The target is a MoaF-like domain-containing protein from Cytophagales.

Target sequence: MKLLSIVAMLLTTATALAQTPANSSAVQNKVWHYSLSGYEVDMTYLSDTTLRWQDKTRDETDPCKTHRLSDHTLLVGWYESDKTFVSLYSDFATGEAYCHVFRPDGKIIPMKGTLVPKK

Starting minibinder sequence: MTEDEKFRAKEHKNTAKALKKYGIDDINELLKYLFAFYNGDAGLVFKYFDVFEDALDEYLAEIAAAA

All structures and effects on binding described here are predictions from computer-built interfaces, not measurements.

## Candidate 1

What does K32->T + A42->G do to the starting binder?

It is predicted to impair binding, so the starting design remains the parent sequence. In binder helix 2, T32 keeps the backbone hydrogen bond to target S37 and adds another, while binder F35 gains contact with target M111. In helix 3, however, G42 lacks the methyl group that rested on target Y39. That loss, along with glycine's tendency to loosen helices, may outweigh the gains.

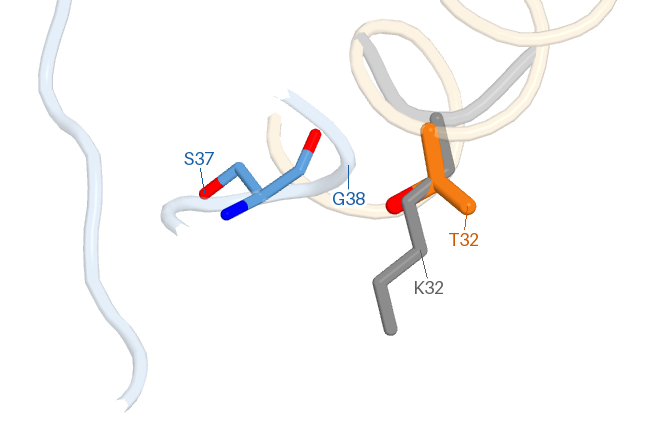
K32->T is shown near target S37 and G38, with the old side chain gray, the new one orange and the target's residues blue. Here and below, any dashes link polar atoms that lie close in one sampled model; some don't hold up in repeat predictions, and the text doesn't count them.

## Candidate 2

How does the binder fare with N28->D + G43->A + F49->W?

The modelled interaction gets stronger, and all three mutations enter the parent sequence. In helix 2, D28 still hydrogen-bonds to target S37, though it loses contact with target K112. In helix 3, A43 rests against target R58, which glycine only grazed, and W49 lays a larger ring on the same target residues as before, K107 and I109. Fuller packing and a steadier helix are plausible reasons, but no single mutation can take the credit.

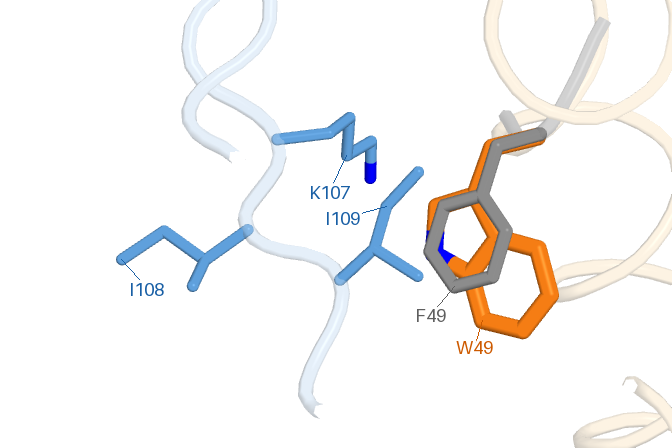
F49->W is shown with target K107, I108 and I109.

## Candidate 3

What happens with A42->L + E53->D, both in helix 3?

This pair is predicted to impair binding severely and is dropped. In the parent sequence, A42 touches target Y39 and E53 forms a salt bridge with target K107. The candidate cannot be placed reliably on the target, so its contacts are unknown. Leucine may crowd a space suited to alanine, while aspartate keeps the charge with a shorter reach.

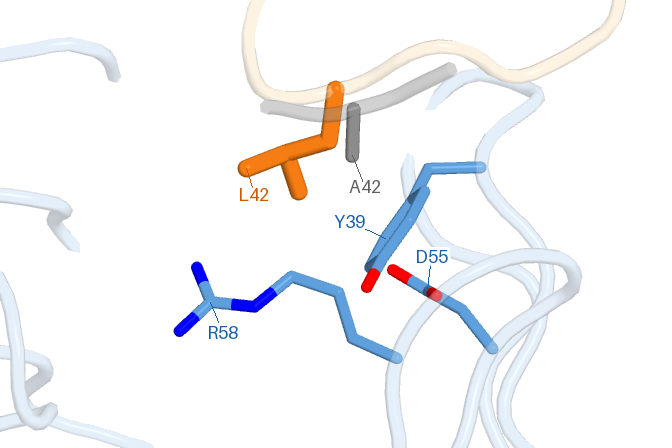
A42->L appears beside target Y39, D55 and R58.

## Candidate 4

Does F46->L + D50->H change the interaction?

Yes, the modelled interaction gets weaker, and the parent sequence stays. Binder F46, in helix 3, nestles among target Y39, V101, I109 and M111. Leucine keeps the backbone hydrogen bond with target R103 but loses that hydrophobic packing. Binder H50 still touches target K107 and removes a negative charge near target D105, yet any relief seems too small to offset the missing ring.

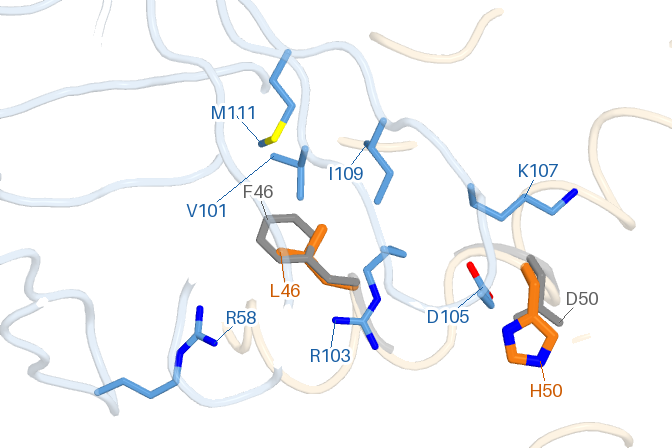
F46->L + D50->H is shown with target R58, V101, R103, D105, K107, I109 and M111.

## Candidate 5

What is the effect of F35->Y + A43->I?

Predicted binding falls sharply, and neither mutation is kept. Binder F35, in helix 2, lies against target G38 and Y39, and binder A43 against target R58. No dependable arrangement emerges for their replacements. Tyrosine might bury a hydroxyl without a partner, and isoleucine branches close to the backbone, which can be awkward in a tightly packed helix.

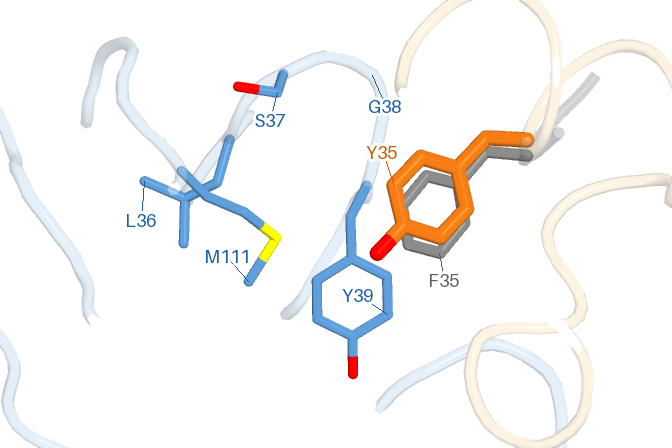
F35->Y is drawn with target L36, S37, G38, Y39 and M111.

## Candidate 6

Where does D41->W + E53->M leave the binder?

Its modelled interaction is much weaker, so the parent sequence is retained. Binder D41, in the loop between helices 2 and 3, only brushes target T57, whereas binder E53 pairs with target K107. The new geometry is uncertain, but uncharged methionine cannot form that salt bridge, and a bulky tryptophan could disturb the loop.

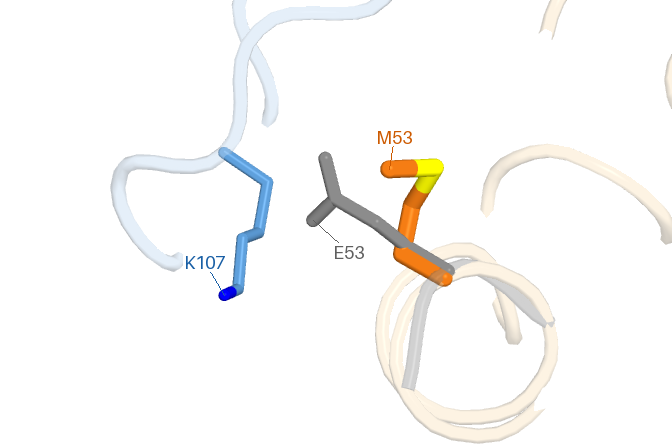
E53->M is overlaid on the parent's pose beside target K107.

## Candidate 7

How does helix 3 respond to A43->K + F46->Y?

The mutations are predicted to impair binding greatly and are discarded. With no trustworthy structure for this candidate, the clues come from the parent sequence. Lysine would put a positive charge where A43 meets the positive target R58, and tyrosine would bring a polar hydroxyl into the largely hydrophobic site of F46. Either could be costly.

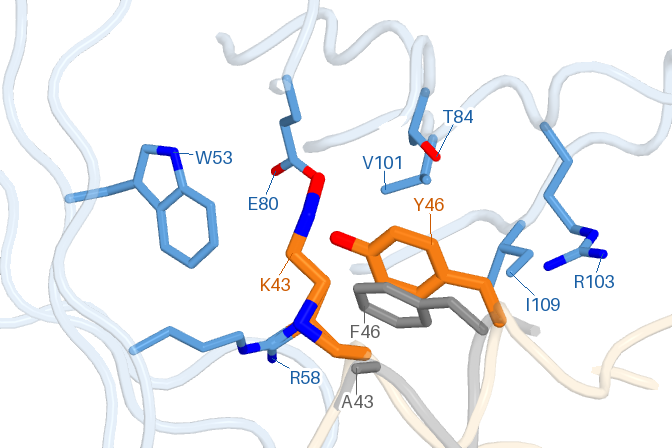
A43->K + F46->Y is shown among target W53, R58, E80, T84, V101, R103 and I109.

## Candidate 8

What comes of L31->Y + A42->V?

The modelled interaction gets far weaker, leaving the parent sequence in place. Binder L31, in helix 2, fits against target S37 and I109, and binder A42 against target Y39. Both replacements add bulk where the proteins already meet, so crowding is a reasonable guess, although the candidate's placement is too uncertain to confirm it.

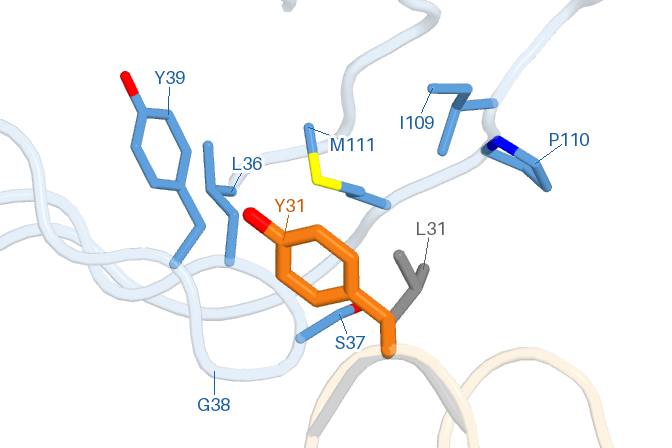
L31->Y is overlaid on the parent's pose near target S37, Y39, I109 and M111.

## Candidate 9

And what about L31->F + A42->V?

This too is predicted to impair binding severely and is set aside. Again the binder finds no well-defined position. Phenylalanine lacks tyrosine's hydroxyl, so that group alone cannot explain the previous result. A ring may fit poorly beside target S37 and I109, or the shared valine near target Y39 may account for both outcomes.

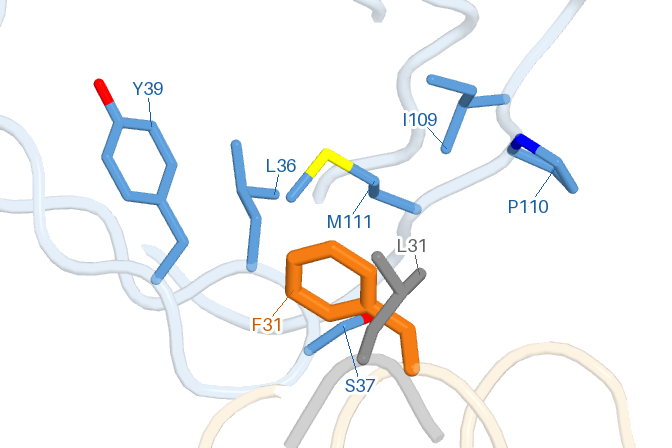
L31->F appears with target L36, S37, Y39, I109, P110 and M111.

## Candidate 10

What does N39->L + E53->M do?

It weakens the modelled interaction greatly and is not carried forward. Binder N39, in the loop, hydrogen-bonds to target K56, and binder E53 pairs with target K107. The new contacts cannot be read reliably, but neither hydrophobic side chain can supply those polar interactions, which suggests that at least one of them matters.

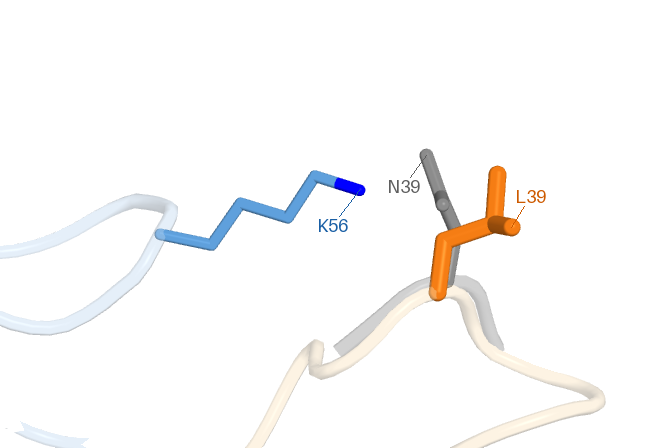
N39->L is overlaid on the parent's pose next to target K56.

## Candidate 11

How does L31->T + F35->I play out in helix 2?

Binding is predicted to suffer heavily, and the parent sequence stands. Binder L31 and F35, a helical turn apart, together cover target S37, G38, Y39 and I109. Their replacements are smaller and branch near the backbone, so they may leave this surface poorly filled, though no reliable complex is available to show it.

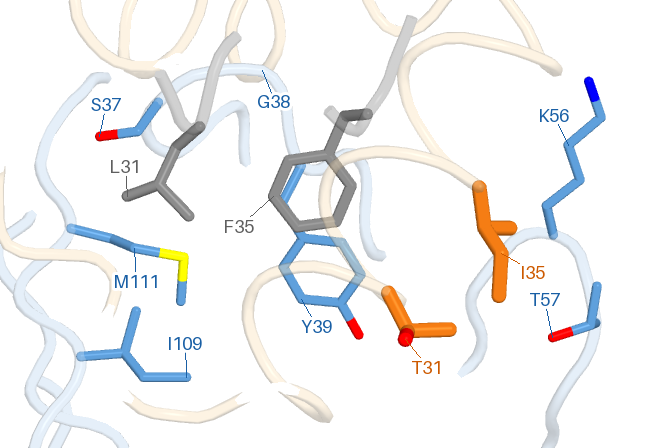
L31->T + F35->I is overlaid on the parent's pose near target S37, G38, Y39, I109 and M111.

## Candidate 12

What follows from N39->E + E53->D?

Predicted binding is essentially unchanged, and the parent sequence is kept. Binder D53 preserves the salt bridge with target K107. Binder E39 has a backbone hydrogen bond with target K56 but no salt bridge, and binder W49 gains a hydrogen bond to the backbone of target I108. Since aspartate appears tolerated at position 53, A42->L becomes the likelier cause of the loss in candidate 3.

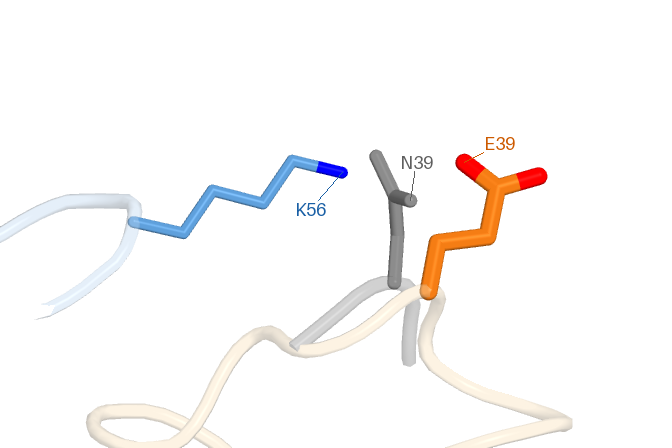
N39->E is shown beside target K56.

## Candidate 13

How does the binder take D41->E + A42->G + F46->T?

The modelled interaction gets much weaker, and all three mutations are dropped. The binding arrangement is unresolved. Position 41 keeps its charge, but glycine removes the methyl that met target Y39, and threonine is probably too small and polar to replace F46 among target Y39, V101, I109 and M111.

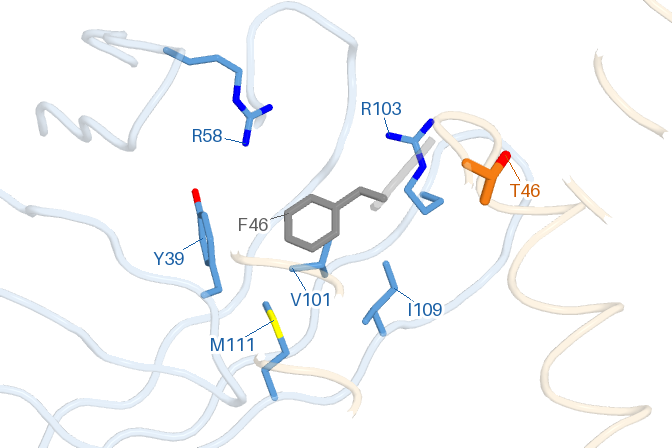
F46->T is overlaid on the parent's pose with target Y39, R58, V101, R103, I109 and M111.

## Candidate 14

What is the result of N39->D + A42->F + W49->F?

The combination is predicted to impair binding greatly, so the parent sequence holds. Binder D39 gains a salt bridge with target K56, and binder F42 reaches target R58 and V101 as well as Y39. However, binder F46 loses target Y39, and binder positions 49 and 50 both lose target K107. The new ring at 42 may be making its contacts at the expense of the rest of helix 3.

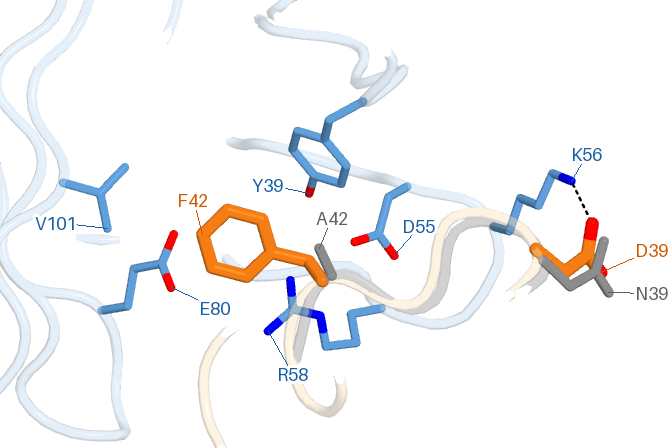
N39->D + A42->F is drawn with target Y39, D55, K56, R58, E80 and V101.

## Candidate 15

What happens with N39->D + A43->H?

This pair is predicted to improve binding, and both mutations join the parent sequence. Binder D39 turns the hydrogen bond with target K56 into a salt bridge, while binder H43 lies against target R58, as alanine did. The charge pair may help, and histidine may offer arginine a broader surface, but their effects are not separated. The result also suggests that D39 was not the main problem in candidate 14.

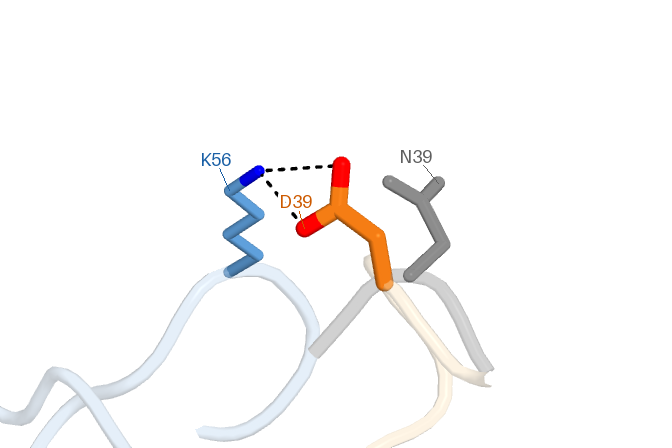
N39->D is shown beside target K56.

## Candidate 16

How does H43->P + F46->R + W49->F affect the complex?

The modelled interaction gets far weaker, and the mutations are not adopted. The binder shifts on the target. Its R46 forms a salt bridge with target E80 and touches target T84 and I109, but loses target Y39, V101 and M111 and sits near the positive target R58. Binder F49 loses target K107, and binder P43, though still against R58, may distort helix 3. The new salt bridge apparently cannot repay these costs.

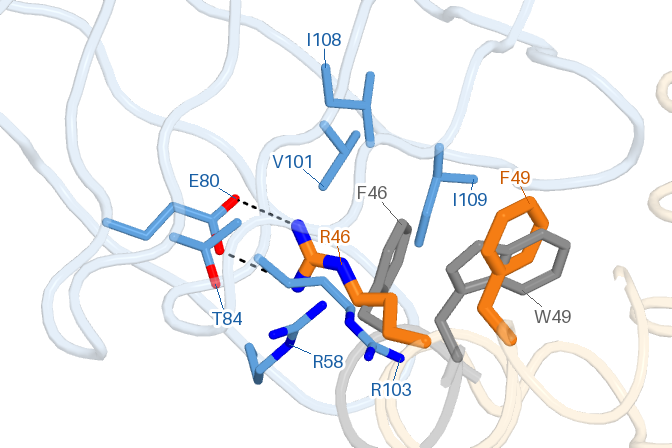
F46->R + W49->F is shown with target R58, E80, T84, V101, R103, I108 and I109.

## The design and its target

Which design comes out best overall?

Candidate 15 does, carrying N28->D + N39->D + G43->H + F49->W relative to the start, and its predicted binding is far stronger than the starting design's.

Final sequence: MTEDEKFRAKEHKNTAKALKKYGIDDIDELLKYLFAFYDGDAHLVFKYWDVFEDALDEYLAEIAAAA

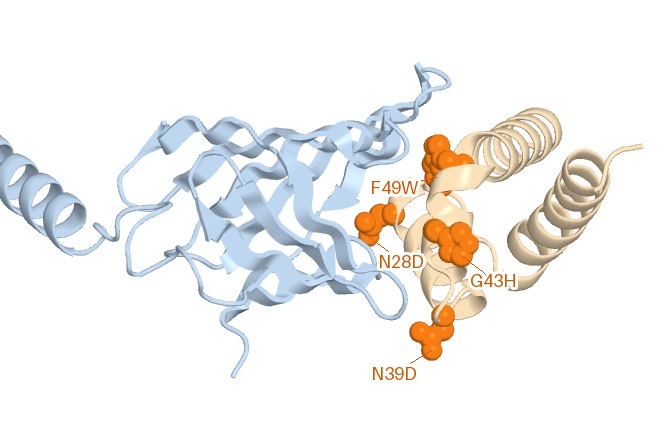
The whole final complex is shown with the target pale blue, the binder pale orange and the side chains that differ from the start as orange spheres.

What does this target want from a binder?

The predictions favor a closely fitted hydrophobic centre. Binder F46 sits among target Y39, V101, I109 and M111, and binder W49 covers target K107 and I109. From helix 2, I27 meets target P110, L31 meets target S37 and I109, and F35 meets target G38, Y39 and M111. Alanine is favored at binder position 42, against target Y39, since every candidate with a smaller or larger residue there fares worse.

Around that centre, the predictions favor polar partners: binder D39 for target K56, an acidic residue at binder position 53 for target K107, and hydrogen bonds to target S37 from binder D28 and the backbone of binder K32. At binder position 43, alanine and histidine each meet target R58 in an improved design.

The predictions argue against replacing binder L31, F35, A42 or F46, swapping the partners of the target's lysines for hydrophobic residues, or placing isoleucine, lysine or proline at binder position 43. Because every candidate combines mutations, these preferences for individual positions remain inferences.